Edits to a nanobody against the Os11g0173750 protein

The target was the Os11g0173750 protein from Poaceae: MQSVECAGGGQISTAADVYSFGVVLLEIFIRRRPTDDMFKDGLSIAKFTEMNIPDKMLQIVDPQLVQELSLCKEDSVINDENGAQCVLSVLNIGLCCTDSAPSKRISMQEAADKLHTIRDSYLRGY

The starting nanobody, numbered sequentially along its chain, was: QVQLVESGGGLVQPGRSLRLSCAASGYTSRILLMAWYRQAPGKQRELVASIFPLGLTLYADSVKGRFTISRDNGKNTVYLQMNSLKPEDTAVYYCNVDFRDYWGQGTQVTVSS

Predicted structure:
């Protein structure tokens, strides 16, 4: 139904569009609800993510995603270091999209290109 | 043309240190991830350490606490400080950028009595 080519090279995106995309990326991966008390104190999902990676990545990532990607072989122990590298890279893209300074945000095209490269690497296994 | 040039390997005794470096050139976009991998004879290439532009790092369990990855974003250069080296660290070490399936010649590290 929806084309996978929505982020074509000729598409022009605003800094606000990139920011919103970054927030969505982080929300997809992070196990926290919008009503979580921590966010009511002005803490953004971007800041929360930055404060907790890499050391606490397995604790903040959606547990279902951790399971489906086989990231953890036991509580808090990484099973697939290549997969962990990929997840951490996606989180980093989200952070680069959500910089408080709009001029420092990466472009939507750059974000999409890097996400494709991460997926390709994950499928290769290295 | 993209190029990765690793250096700093050598033959050292167990317990000694080495510092590897890798210069990346020919890239036209911002490098997000820089990483070190290693491959011992007859084994698959394995991830050793990764570093991101904000200074966040990821290490393989076998090297955690002994190896330190760092980068110079201005020079597109990544480093690996390897302390307390063990015979099990013997391998050809390769750098990689942004998950690309492109590799340099690597640099040999041999830890032996």

Every structure and binding outcome here is a computed prediction, with no experiment behind it.

The first mutant, L32D+R100S, was predicted to be an improved binder. In CDR1, L32 had rested against target I93 and K114, and the aspartate formed a salt bridge with that lysine instead. In CDR3, R100 had only grazed target R124, and the serine made no lasting contact, while binder D101 stopped packing against target R124 and Y126. The charge pairing was a plausible cause, though the edits came together. Both were carried forward as the running best.

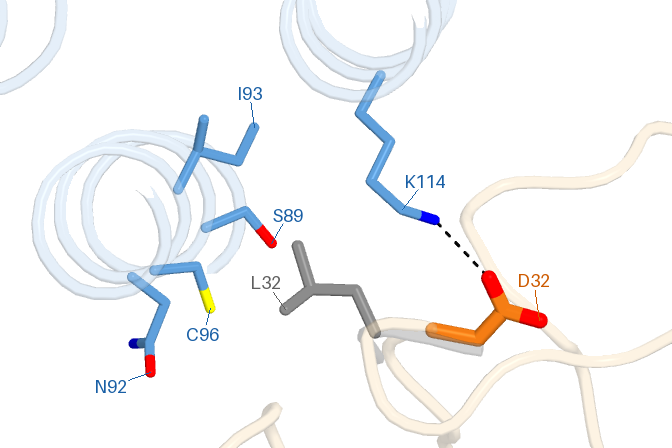
L32D beside target I93 and K114, with the old side chain gray, the new one orange and target residues blue. Only one of the repeated predictions is pictured each time, with dashes for its possible hydrogen bonds; a bond that most other predictions lack is treated as absent in the text.

I read S29F+F52L as a predicted loss for binding. The CDR2 phenylalanine had lain across target L88, S89 and N92; leucine reached I53 but gave up S89, and binder L58 came away from target L88. F29, in CDR1, found no stable partner. A broad ring may cover this helical surface better.

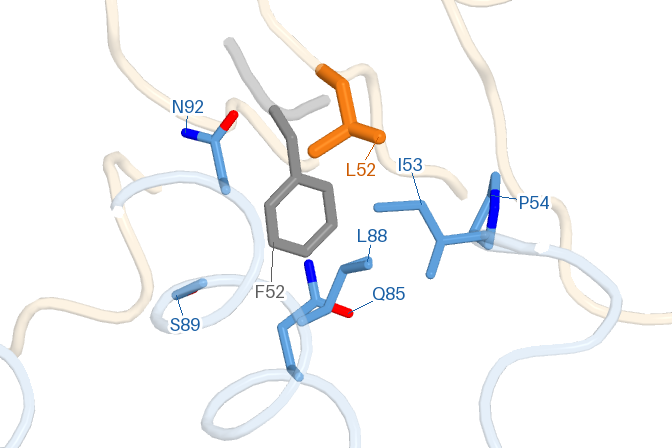
F52L with target I53, L88, S89 and N92.

For T57S+F99I, predicted affinity was far lower than for the running best, and no reliable bound arrangement emerged. T57 in CDR2 had merely brushed target P54, whereas F99 in CDR3 had nestled among target Q85, C86, S89, I118 and S121. I suspected the loss of that ring, although it was not tested alone.

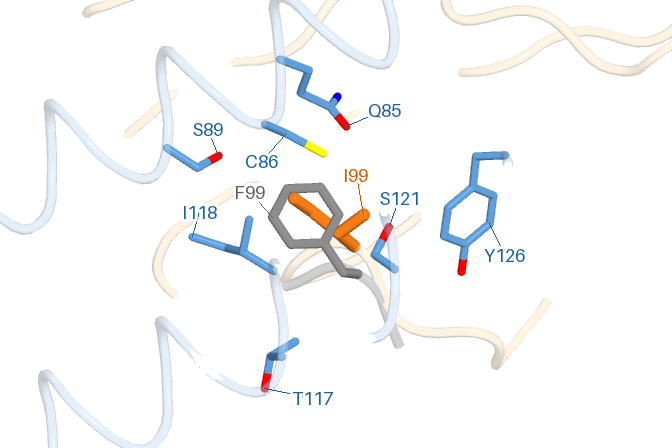
F99I among target Q85, C86, S89, I118 and S121.

The verdict on D32G+L33Q was a severely impaired binder in the prediction, which could not place it convincingly. These CDR1 edits removed the carboxylate paired with target K114 and put an amide where leucine had leaned on target Q85. Either could have been responsible.

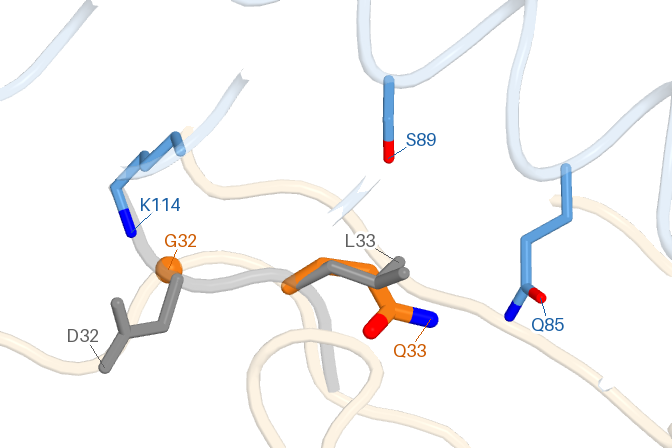
D32G+L33Q laid onto the earlier design's pose, with target Q85, S89 and K114.

S29E+F99Y came out as a predicted gain for binding. Tyrosine kept the phenylalanine's packing, extended it to target T117, and hydrogen-bonded to target S89 and the backbone of Q85. A ring with a hydroxyl seemed well suited to this partly polar site, whereas E29 had no consistent partner. Binder D98 lost its salt bridge to target K114, and binder L58 its contact with target L88, but the pair of edits became the running best.

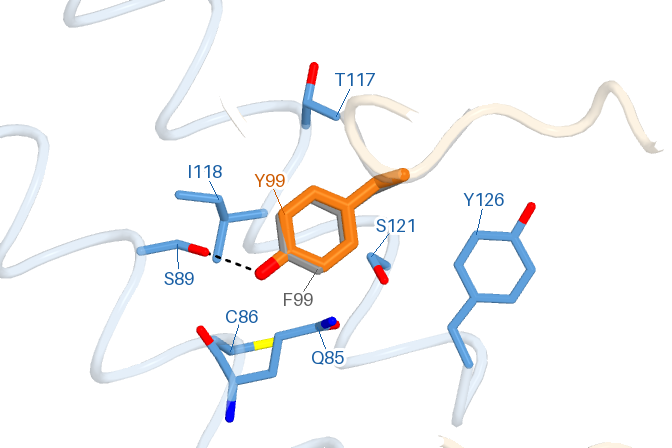
F99Y with target Q85, C86, S89, T117 and I118.

Against that design, L58S+Y99F had far lower predicted affinity and no dependable binding geometry. It removed the tyrosine hydroxyl along with the CDR2 leucine that sat on target A84 and Q85. Since phenylalanine had served at position 99 before, I inferred that losing L58 contributed.

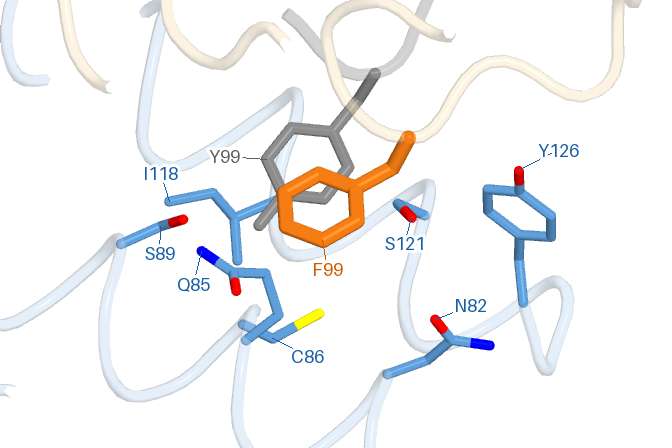
Y99F with target Q85, C86, S89 and I118.

Y99T alone was judged a badly impaired binder by the prediction, again without a credible complex. Threonine has a hydroxyl, but is probably too short to deliver it to target S89 or to fill the space between target Q85 and I118.

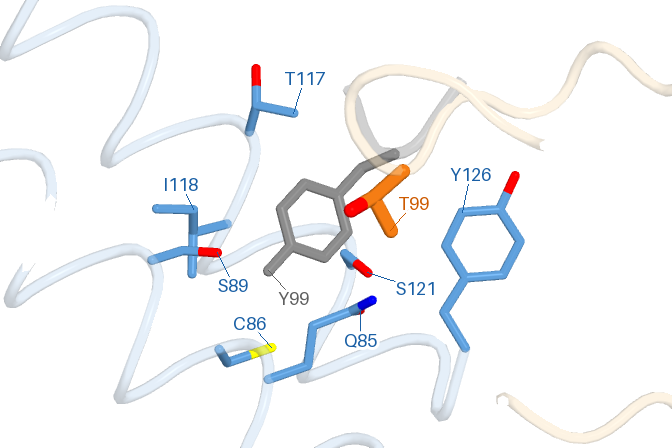
Y99T laid onto the earlier design's pose, with target Q85, S89 and I118.

As I saw it, L54N was a predicted gain. The CDR2 leucine had made no persistent contact, while asparagine hydrogen-bonded to target N92, and binder L56 now packed against N92 too. Amides both donate and accept hydrogen bonds, which probably made this a good match. N54 joined the running best.

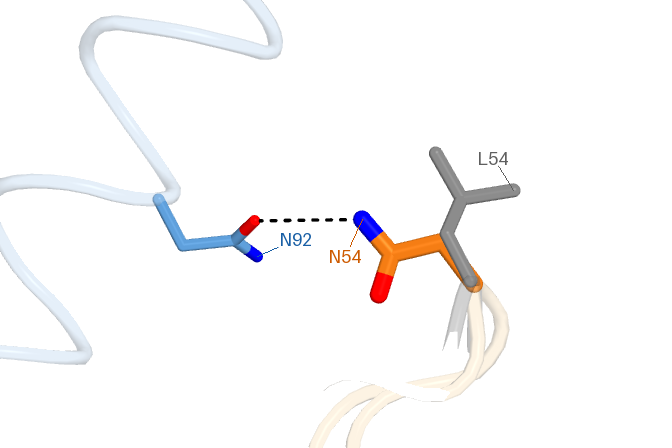
L54N beside target N92.

With L56F, predicted affinity fell below the running best. This CDR2 leucine had bridged target I53, P54, L88 and N92. Phenylalanine held I53 and P54 and reached L95, but let go of L88 and N92, suggesting that shape mattered more here than added hydrophobic bulk.

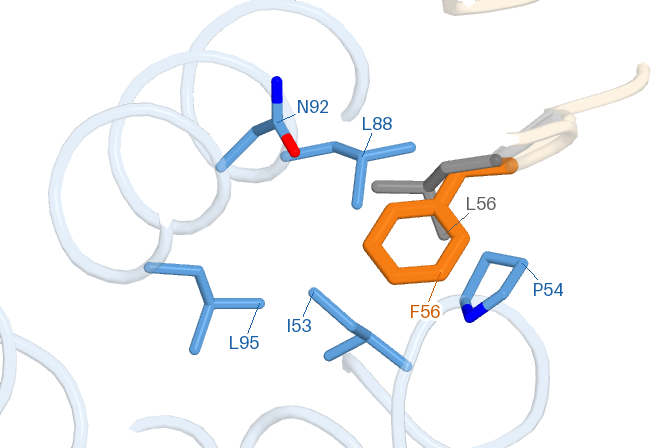
L56F with target I53, P54, L88, N92 and L95.

L56I+Y59G was also an impaired binder by prediction. Isoleucine retained target I53, P54 and L88 but missed N92, just as phenylalanine had. Position 59, also in CDR2, only skimmed target I78 before and after, and binder S50 gained packing on target Q85. The missing N92 contact may have mattered, but so may the backbone flexibility that glycine brings.

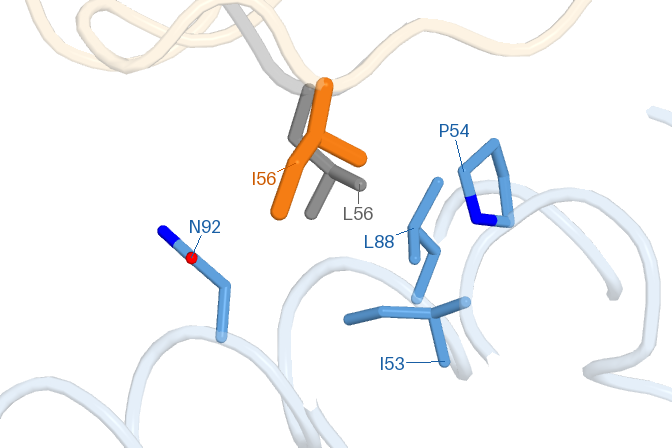
L56I with target I53, P54, L88 and N92.

Y99D amounted to a predicted loss for binding. Aspartate kept the backbone hydrogen bond to target R124 and the contact with S121, but surrendered target Q85, S89, T117 and I118. Binder D101 settled against target R124, apparently too little to replace the ring and its hydroxyl.

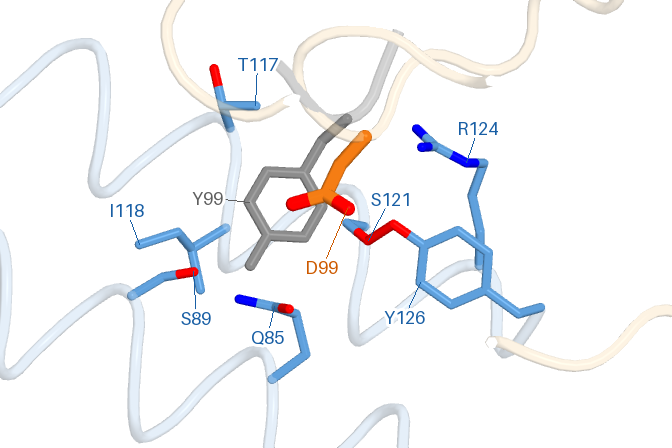
Y99D with target Q85, S89, I118, S121 and R124.

The reversion D32L gave far lower predicted affinity than the running best. Leucine still touched target K114 but could not pair with its charge. Binder E29 took over the salt bridge, at the price of approaching the like-charged target D113, and binder R30 met target I106. Farther off, binder L56, A60 and D61 lost their contacts with target N92, E81 and I78, respectively. In this setting, the aspartate seemed to help seat the whole nanobody.

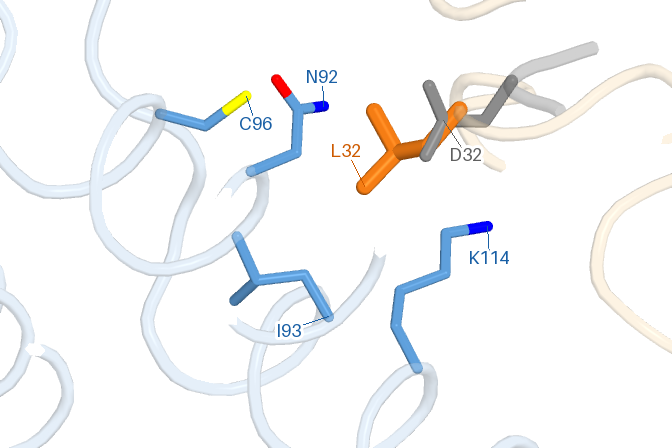
D32L with target I93, C96 and K114.

For R30I+D32L, the computed verdict was a greatly impaired binder. L32 again just packed on target K114, although the lysine now bonded to the backbone of binder I30, where arginine had been unengaged, and paired with binder D98. Binder E29 approached the acidic target E110, N54 and L56 of the binder both left target N92, and L56 also left target L88. Other partners for K114 evidently did not make up for the change.

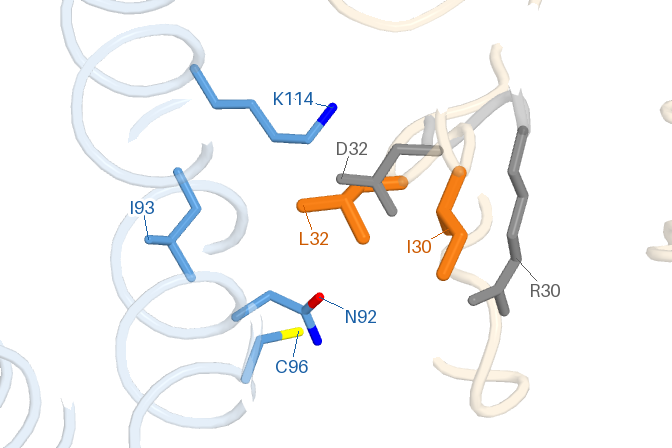
R30I+D32L with target I93, C96 and K114.

I counted S50N+Y59P as a predicted loss. Asparagine preserved the CDR2 serine's hydrogen bond to target Q85 and added packing, while proline exchanged a glancing contact with target I78 for one with E81. Binder N54, however, lost its bond to target N92. Either the larger side chain or the constrained backbone could have shifted the loop.

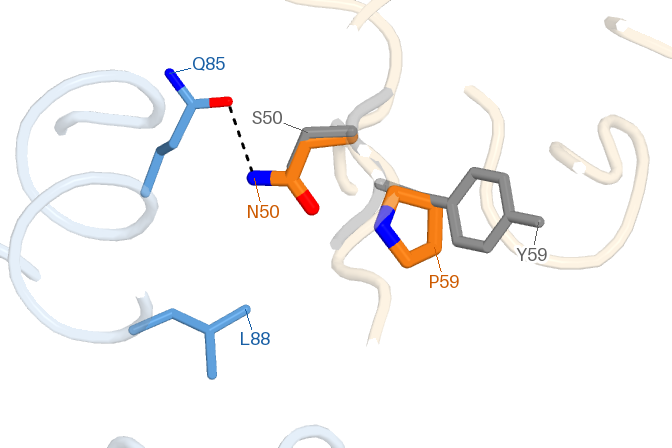
S50N+Y59P with target Q85 and L88.

Predicted affinity for L33E+N54E was far below the running best, with no trustworthy placement on the target. One glutamate replaced the leucine on target Q85, and the other the amide bonded to target N92. Burying charges against neutral partners is costly, which could explain either position.

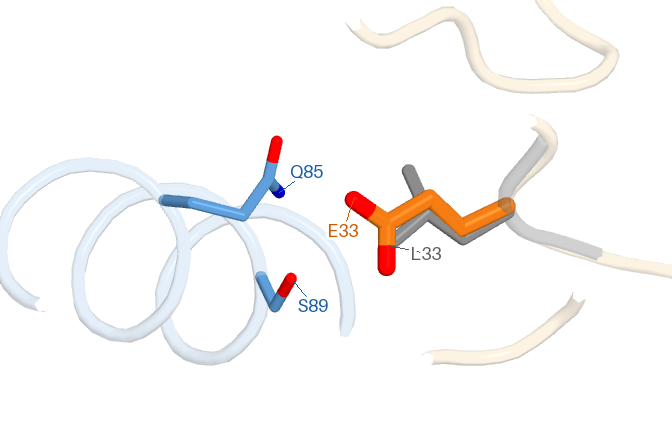
L33E laid onto the earlier design's pose, with target Q85 and S89.

D32L+L33G was predicted to be a roughly equivalent binder. Glycine gave up target Q85, while L32 traded the salt bridge for packing on target C96, I106 and K114. Binder E29 lay against target E110 and D113 despite their like charges, and binder N54 and L56 lost target N92. Since D32L alone had fared so poorly, glycine apparently compensated, perhaps by letting CDR1 settle into a hydrophobic alternative. The running best stood.

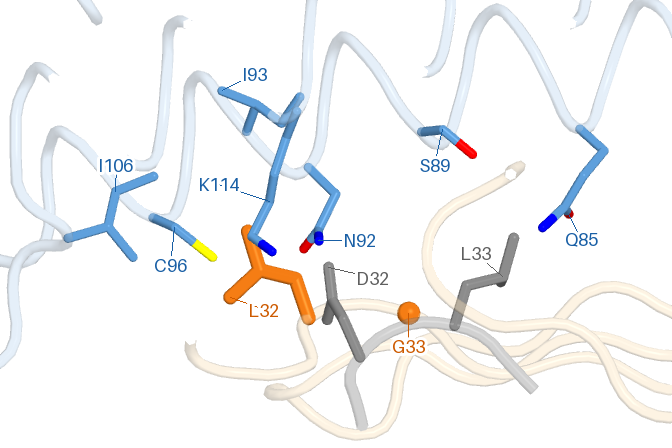
D32L+L33G with target Q85, C96, I106 and K114.

To my eye, L33R+L56F was a large predicted loss, and its position on the target was left unresolved. L56F alone had still yielded a complex, so suspicion fell on the long, charged arginine replacing leucine beside target Q85, or on the combination.

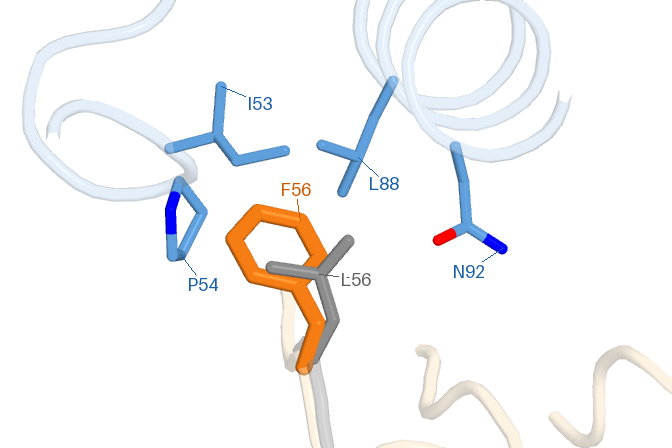
L56F laid onto the earlier design's pose, with target I53, P54, L88 and N92.

N54R+Y99M had far lower predicted affinity than the running best. Arginine exchanged the hydrogen bond to target N92 for a salt bridge with target D99. Methionine packed among target Q85, C86, I118 and S121, but lost S89, T117 and the hydroxyl's bonds, and binder D61 released the backbone of target I78. The new charge pair was not enough, though the blame could not be divided between the edits.

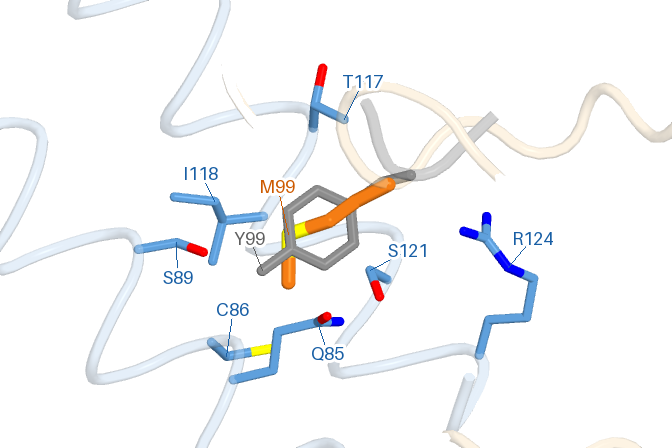
Y99M with target Q85, C86, S89, I118 and S121.

The best design overall was the one completed by L54N, carrying S29E+L32D+L54N+F99Y+R100S. It was predicted to bind far better than the start, with a confidently modelled interface.

Its sequence was: QVQLVESGGGLVQPGRSLRLSCAASGYTERIDLMAWYRQAPGKQRELVASIFPNGLTLYADSVKGRFTISRDNGKNTVYLQMNSLKPEDTAVYYCNVDYSDYWGQGTQVTVSS

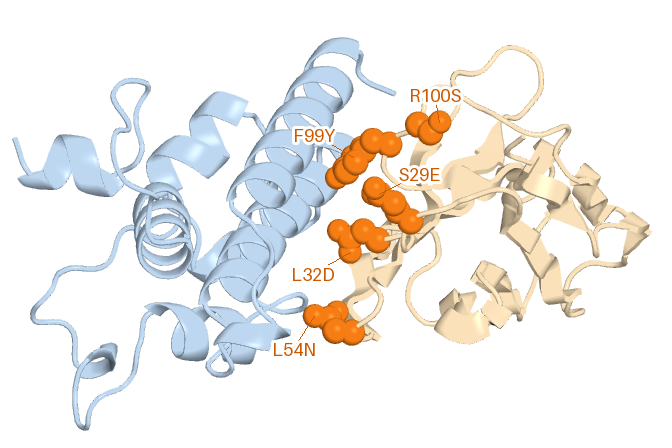
The final complex, with the target pale blue, the binder pale orange and side chains that differ from the start as orange spheres.

The predictions favored a nanobody that covered the target helix running through Q85, L88, S89 and N92 and also engaged the helix bearing K114 and I118. Between them, binder position 99 needed an aromatic ring, best of all tyrosine, whose hydroxyl could reach target S89 and the Q85 backbone. Aspartate was preferred at binder position 32, opposite target K114, with leucine matching it only alongside G33. At binder position 54, the favored side chain was a small amide facing target N92.

Around these, the best models kept binder L56 against target I53, P54, L88 and N92, with binder F52 and L58 packed along the helix and S50 and L33 meeting target Q85. The evidence for those last four came only from combined edits. Framework residues L47, A60 and D61 completed the edge near target I78 and E81.

The predictions argued against short or nonaromatic side chains at binder position 99 and against reshaping L56. Less certainly, they disfavored long polar or charged residues at 33, charges at 54, and glycine or proline at 59. New contacts generally did not pay when they came at the expense of the tyrosine site or of CDR2's hold on target N92.